# Side-chain replacements in a minibinder against L-2,4-diaminobutyric acid acetyltransferase

Target, L-2,4-diaminobutyric acid acetyltransferase from Alcaligenaceae: MIDTALNTSQTYSQHSQAEGAAQNNSHQLRAPARADGYDIWQLISQCPPLDLNSVYSYLLLCEHFDKTCVVAQANGQIDGFVSAYQPPDKADVLFIWQVAVHERGRGHGLGQQMLSSLLERPNLAHIRYLETTVGPDNAASRRMFAAVARNMGAGIEESPLFEPELFGPEAHDDERLLKIGPLRPTPG

Starting minibinder, 67 residues: SEPGEPLTAQERLLIMLAGLYNSPRPRSPEEVREFYARIRAARTTADGERVLRAFLRGEDVTEVRFS

Modelled complex:
Amino acid sequence: MIDTALNTSQTYSQHSQAEGAAQNNSHQLRAPARADGYDIWQLISQCPPLDLNSVYSYLLLCEHFDKTCVVAQANGQIDGFVSAYQPPDKADVLFIWQVAVHERGRGHGLGQQMLSSLLERPNLAHIRYLETTVGPDNAASRRMFAAVARNMGAGIEESPLFEPELFGPEAHDDERLLKIGPLRPTPG
Amino acid sequence: SEPGEPLTAQERLLIMLAGLYNSPRPRSPEEVREFYARIRAARTTADGERVLRAFLRGEDVTEVRFS
Repeated sequence: MIDTALNTSQTYSQHSQAEGAAQNNSHQLRAPARADGYDIWQLISQCPPLDLNSVYSYLLLCEHFDKTCVVAQANGQIDGFVSAYQPPDKADVLFIWQVAVHERGRGHGLGQQMLSSLLERPNLAHIRYLETTVGPDNAASRRMFAAVARNMGAGIEESPLFEPELFGPEAHDDERLLKIGPLRPTPG
Repeated sequence: SEPGEPLTAQERLLIMLAGLYNSPRPRSPEEVREFYARIRAARTTADGERVLRAFLRGEDVTEVRFS
């Protein structure tokens, strides 16, 4: 069976909103390209406590998942990254794997901007739900996804990700599924 | 990871999904099961990448040789 212990991102977007006078929303949001893989790895390495995966993982994401991932770039630097994929057995679901926002990009809702930009893509117009996993102690990610749900006028549900611990000691009970939806269809 | 490094569970998942997303032809359930079995059996990033490339070229992954 597919290993569903994928890491969920933790954003450090606190409620401190420091609006920059000149460049409040200066990030360009775009699909990643193969050449971005190492720079994305570096971004993640600077975003504790996100789990850092191999450079190869980020190269795979950039090359084969570009249509469901987004980078945020400003001043030649990648300040944000969302990795996501469509589960093969859930045609209207986008599963969010990691949401990373560099300290330079915090305070402006960049995580929400990236997710909104992603859902506006024509190839994702059919998506009705976002799903993600969060650890029990990851309040920052829960707050971010709750804000996403509110901004989209959608509900949010939390449920057990997996059955009892007898299938593994590795904290399957520590990870929970968040499901956000239904989302309004985007005119496309 | 470097080509000879052990595949992680996450890399296996990404490779499996990449194959499903990007196969150049419809694959039977048996072909998909064979692809997954080969990825589970691959021990290194080089072997995993070799299986993925074969699958993305439309080839029979049971013929892929591990190094």

The site is a largely nonpolar surface formed by target Tyr56, Leu60, Leu61, Phe65, Tyr85, Pro88 and Trp97, with polar groups supplied by target Asn53, Ser54, Ser57, His64 and Gln86. The binder lays helix 1 across this surface, while helix 3 meets target Tyr56 and His64. All structures and outcomes here are computed predictions, and none is a laboratory measurement.

Each design is made from, and compared with, the best design so far, called the parent. Residues belong to the binder unless identified as the target's.

## Helix 1 and the region around target Tyr56

The first design carries valine in place of Leu17 and asparagine in place of Glu49, and is predicted to bind far more weakly than the parent. In the parent, Leu17 rests against target Phe65, Tyr85 and Pro88, and Glu49 in helix 3 hydrogen bonds to target Tyr56. The new design cannot be placed reliably on the target. The shorter valine may fail to reach the rings, and asparagine gives up both length and charge, but the two effects cannot be separated. Neither replacement is kept.

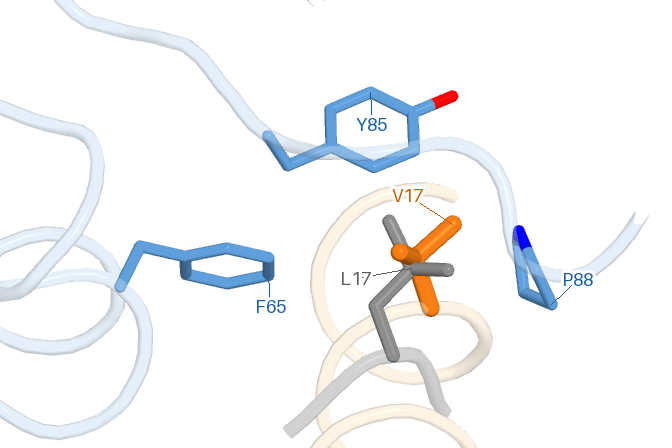
Valine (orange) in place of Leu17 (gray), with target Phe65, Tyr85 and Pro88 in blue. Throughout, dashed lines are the polar contacts of just the one model drawn; the text goes by what most predictions agree on, which may be fewer bonds.

With valine in place of Gln10, predicted affinity turns out higher. Gln10, early in helix 1, hydrogen bonds to target Asn53 and lies against target Trp97. Valine loses the hydrogen bond and keeps the tryptophan contact. A compact nonpolar group plausibly suits the indole ring better than a flexible amide, which must shed water to be buried. This design becomes the parent.

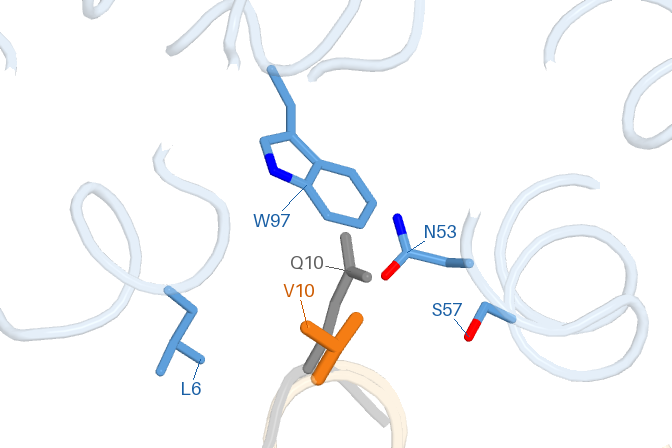
Valine in place of Gln10, with target Leu6, Asn53, Ser57 and Trp97.

Aspartate in place of both Ala9 and Glu11 is evaluated for its effect on binding, and the prediction is favorable. Position 9 has no lasting target contact before or after. Asp11, like the glutamate, hydrogen bonds to target Ser54 and touches target Tyr56. Elsewhere, Leu7 now meets target Tyr56 and Val10 meets target Asn53, although Glu49 comes near the similarly charged target Glu63. The shorter acid may let this end of the helix settle closer, but a contribution from Asp9 cannot be excluded. Both replacements are carried forward.

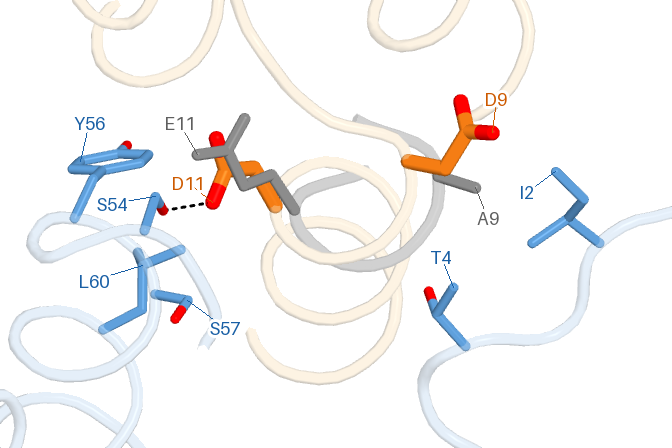
Aspartate in place of Glu11 and Ala9, with target residues including Ser54, Tyr56, Ser57 and Leu60.

## The far end of helix 1 and the face of helix 3

Introduced into the parent, leucine in place of both Tyr21 and Thr45 produces no net change in modelled binding. Tyr21, which in this parent lies against target Gln86, gives way to a leucine touching target Phe65 and Pro88. Leu45 meets target Tyr56 as threonine does, and Glu49 is no longer close to target Glu63. One set of contacts appears to be traded for another of similar worth, and the parent is retained.

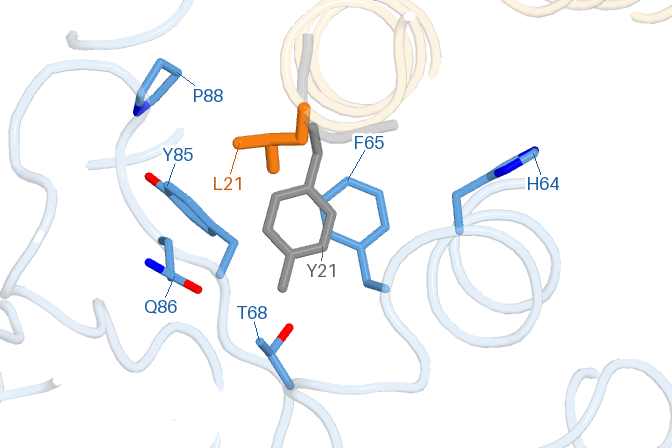
Leucine in place of Tyr21, with target residues including Phe65, Tyr85, Gln86 and Pro88.

A design with tyrosine in place of Leu20 is predicted to bind about as strongly as the parent. Either side chain sits against Pro88 in a target loop. Aromatic rings often pair well with proline, but the larger residue finds no additional partner here, which may explain the lack of gain. Leu20 stays.

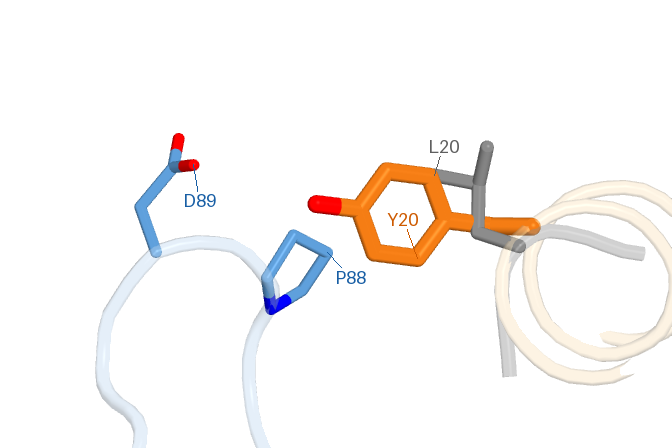
Tyrosine in place of Leu20, with target Pro88 and Asp89.

With valine in place of Leu20 and aspartate in place of Glu49, computed affinity is essentially unchanged. Valine no longer reaches target Pro88. Asp49 preserves the hydrogen bond to target Tyr56, rests against that residue and avoids the close approach to target Glu63, while Leu17 picks up target Ile2. Either these changes are all minor or their effects cancel. Neither replacement is adopted.

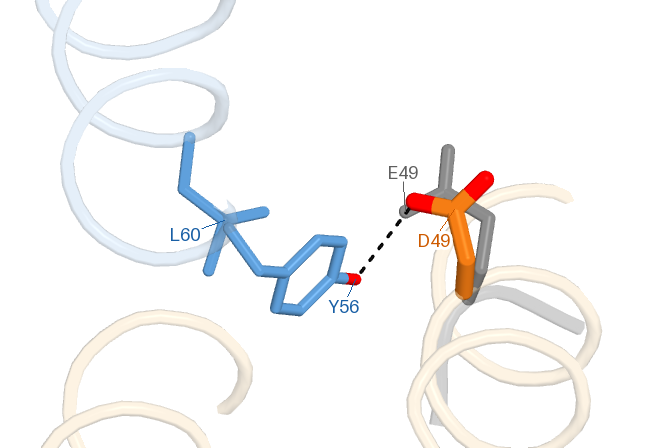
Aspartate in place of Glu49, with target Tyr56 and Leu60.

## The central patch and its surroundings

Leucine in place of Val10 is evaluated together with threonine in place of Leu14, and the predicted effect on binding is strongly unfavorable. In the parent, Leu14 sits in the middle of the site among target Ser57, Leu60, Leu61, Phe65 and Trp97, and Val10 touches target Asn53 and Trp97. No dependable bound arrangement emerges for the new design. Threonine is smaller, polar and less suited to a helix, so it probably fills this pocket poorly, though leucine at position 10 could also crowd its neighbors. Both are discarded.

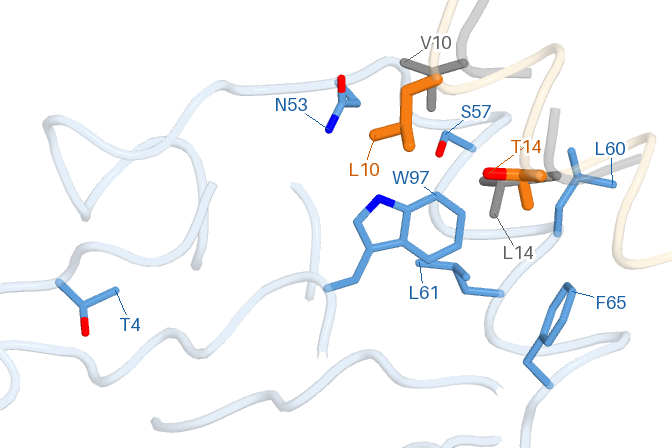
Threonine in place of Leu14 and leucine in place of Val10, with target residues including Asn53, Leu60, Leu61, Phe65 and Trp97.

Introducing isoleucine in place of Val32 produces no appreciable change in predicted binding. This position lies in helix 2, and neither side chain makes a sustained contact with the target. A conservative change away from the interface would be expected to matter little, and the parent stands.

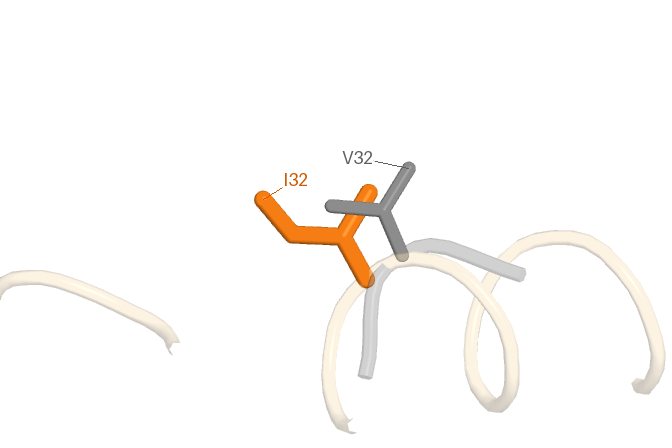
Isoleucine in place of Val32, with no target residue near enough to be drawn.

A design with threonine in place of Asp11 and lysine in place of Leu52 is expected to bind far more weakly than the parent. Its position on the target is too uncertain for contacts to be read. In the parent, Asp11 hydrogen bonds to target Ser54 and touches target Tyr56, and Leu52 in helix 3 leans on target His64. Threonine may be a poor substitute for the carboxylate, and lysine puts a charge where there is a nonpolar contact. Either could account for the loss, and neither is kept.

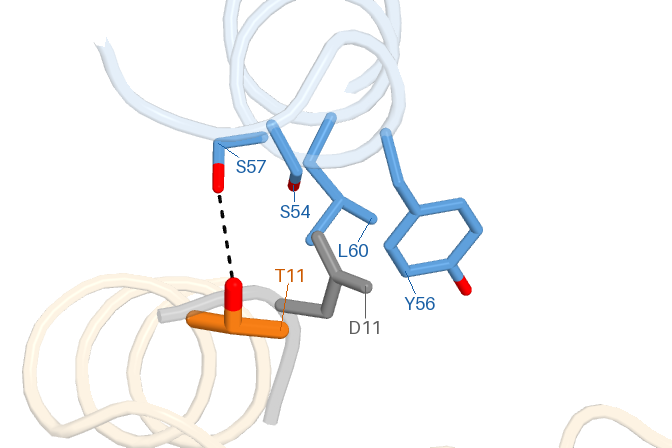
Threonine in place of Asp11, with target Ser54, Tyr56, Ser57 and Leu60.

With phenylalanine in place of Leu13 and glutamine in place of Tyr21, modelled affinity comes out higher. Leu13 in this parent touches Ala5 near the target's amino terminus, whereas Phe13 lies against Tyr85 in a target strand. Gln21 turns the tyrosine's simple contact with target Gln86 into a hydrogen bond to that residue's backbone. An aromatic pairing and a well-placed amide are both plausible sources of the gain, and neither is tested alone. This design becomes the parent.

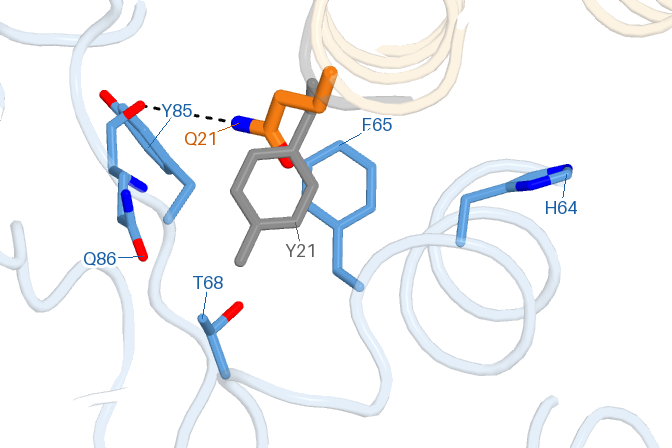
Glutamine in place of Tyr21, with target residues including Phe65, Tyr85 and Gln86.

Tryptophan in place of Asp11 is assessed along with isoleucine in place of Arg12, and the binding prediction is strongly unfavorable. Arg12 has no regular target partner in the parent, while Asp11 engages target Ser54 and Tyr56. The new design yields no trustworthy complex. A bulky indole cannot accept a hydrogen bond as aspartate does and may not fit, although removing a charged, helix-favoring arginine could also affect the binder itself. The parent is retained.

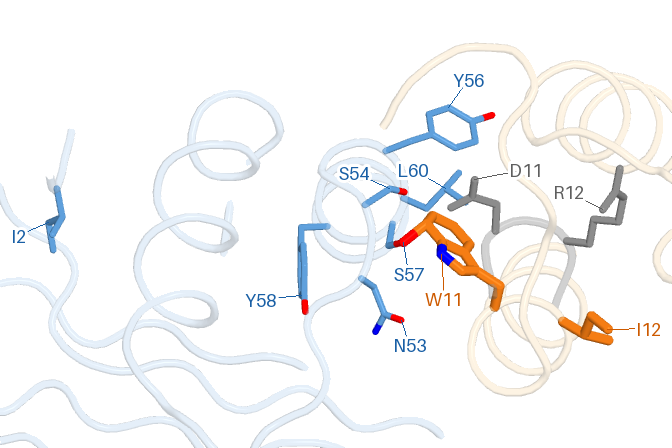
Tryptophan in place of Asp11 and isoleucine in place of Arg12, with target residues including Asn53, Ser54, Tyr56 and Ser57.

## The flanks of the interface

Placed in the parent, valine in place of Thr45 leaves computed binding about where it is. The two residues are similar in shape, and each touches target Tyr56, suggesting that the threonine hydroxyl contributes little. Glu49 also loses its proximity to target Glu63, with no evident benefit. Thr45 stays.

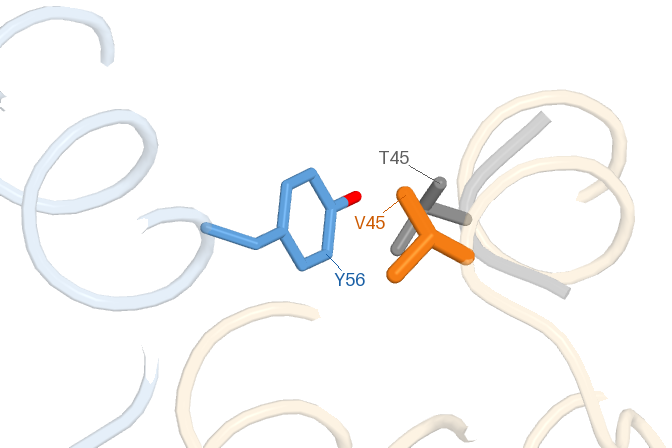
Valine in place of Thr45, with target Tyr56.

A design with tyrosine in place of Leu7 and leucine in place of Asp9 is predicted to bind more weakly than the parent. Leu7, in the loop before helix 1, rests on target Tyr56, and tyrosine does not maintain that contact. Position 9 remains free of the target, and Glu49 moves out of range of target Glu63. The lost loop contact is a reasonable explanation, though an acid near the start of a helix can also stabilize it, so Asp9 may matter indirectly. Neither replacement is carried forward.

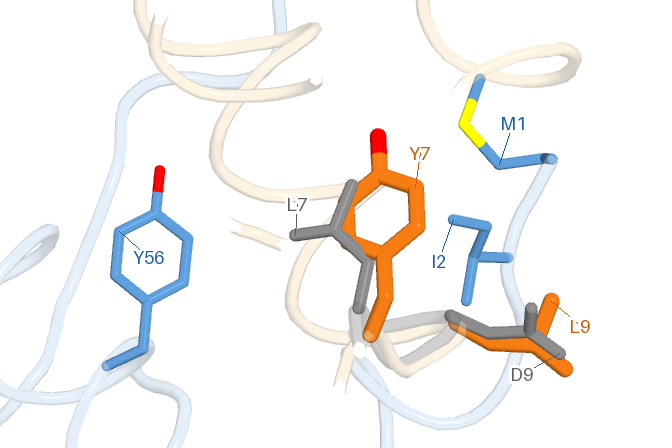
Tyrosine in place of Leu7 and leucine in place of Asp9, with target Met1, Ile2 and Tyr56.

With tyrosine in place of Asp9 and tryptophan in place of Phe13, predicted affinity turns out about the same. Trp13 keeps the contact with target Tyr85 and adds target Leu6, which Tyr9 also grazes, and Tyr36 meets target Met1. Meanwhile, Gln21 loses its hydrogen bond to the backbone of target Gln86. The new contacts involve the target's possibly mobile amino terminus, and may be worth little or merely offset that loss. The parent stands.

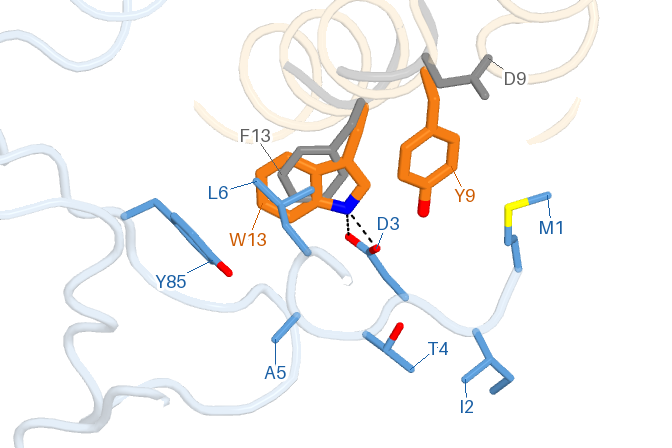
Tryptophan in place of Phe13 and tyrosine in place of Asp9, with target Met1 through Leu6 and Tyr85.

Methionine in place of Arg12 is evaluated with tyrosine in place of Asn22, and the computed effect on binding is unfavorable. Position 12 has no persistent target contact in either form. Asn22 only brushes target His64, whereas Tyr22 lies against it and hydrogen bonds to its backbone. Glu49 is also no longer near target Glu63. These apparently helpful changes do not explain the result, and both replacements are dropped.

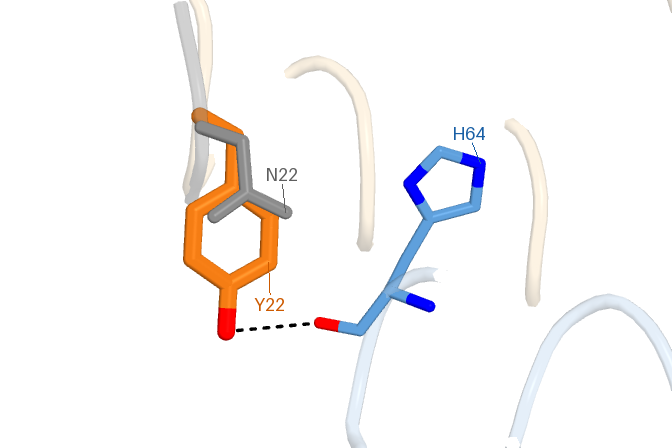
Tyrosine in place of Asn22, with target His64.

Introduced into the parent, histidine in place of both Asp11 and Arg53 produces a large loss in predicted binding. His11 keeps the hydrogen bond to target Ser54 and the contact with target Tyr56, and adds target Ser57. However, Leu7 and Ile15 part from target Tyr56, and Val10 from target Asn53. Arg53 in helix 3, although near the positive target Arg34, forms a salt bridge with target Glu63, whereas His53 has no stable partner. The ring at position 11 may displace the start of helix 1, and the lost salt bridge may also be costly. The parent is retained.

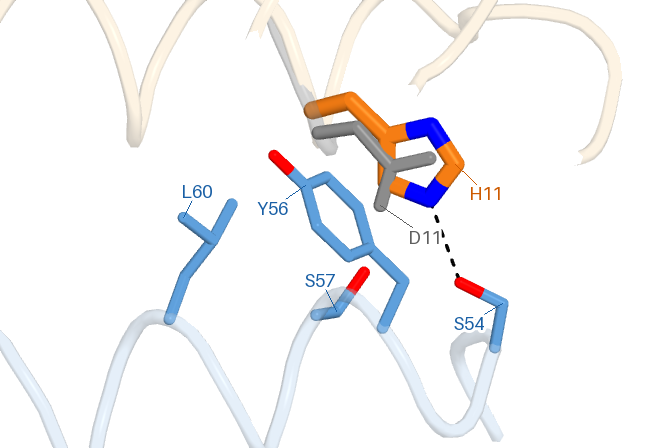
Histidine in place of Asp11, with target Ser54, Tyr56, Ser57 and Leu60.

## The interface as a whole

The best design carries aspartate in place of Ala9 and Glu11, valine in place of Gln10, phenylalanine in place of Leu13 and glutamine in place of Tyr21. It is predicted to bind far more strongly than the starting minibinder.

Final sequence: SEPGEPLTDVDRFLIMLAGLQNSPRPRSPEEVREFYARIRAARTTADGERVLRAFLRGEDVTEVRFS

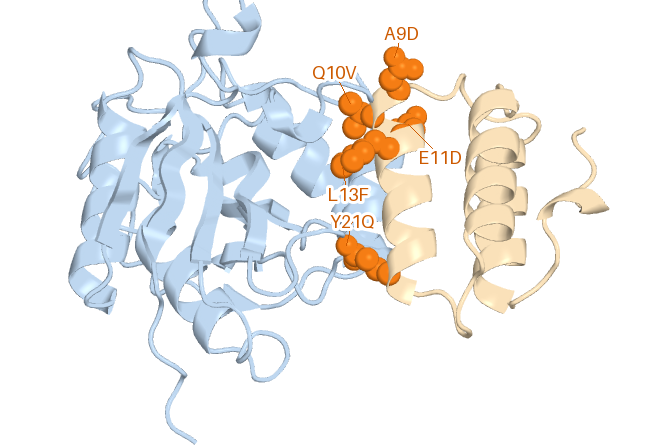
The final complex, with the target in pale blue, the binder in pale orange and side chains that differ from the start as orange spheres.

The predictions favor a nonpolar face on helix 1, with Leu14 at its center and Ile15, Leu17 and Ala18 around it. Valine is preferred to glutamine at position 10, beside target Trp97, and this is the only gain traced to a single replacement. Paired changes support a short acid at position 11 for target Ser54, an aromatic ring at 13 for target Tyr85, and glutamine at 21 for the backbone of target Gln86. On the flanks, the favored design has Leu7 and an acid at 49 against target Tyr56, Leu52 against target His64, and Arg53 paired with target Glu63.

Positions 20, 32 and 45 tolerate the replacements tried, without benefit. The predictions argue against shorter, beta-branched residues at 14 and 17 and against threonine, histidine or tryptophan at 11, although each of these comes with a second replacement. Designs that add contacts at the target's amino terminus or His64, or separate Glu49 from target Glu63, show no predicted gain, so preserving the fit of helix 1 appears to matter more than extending the interface.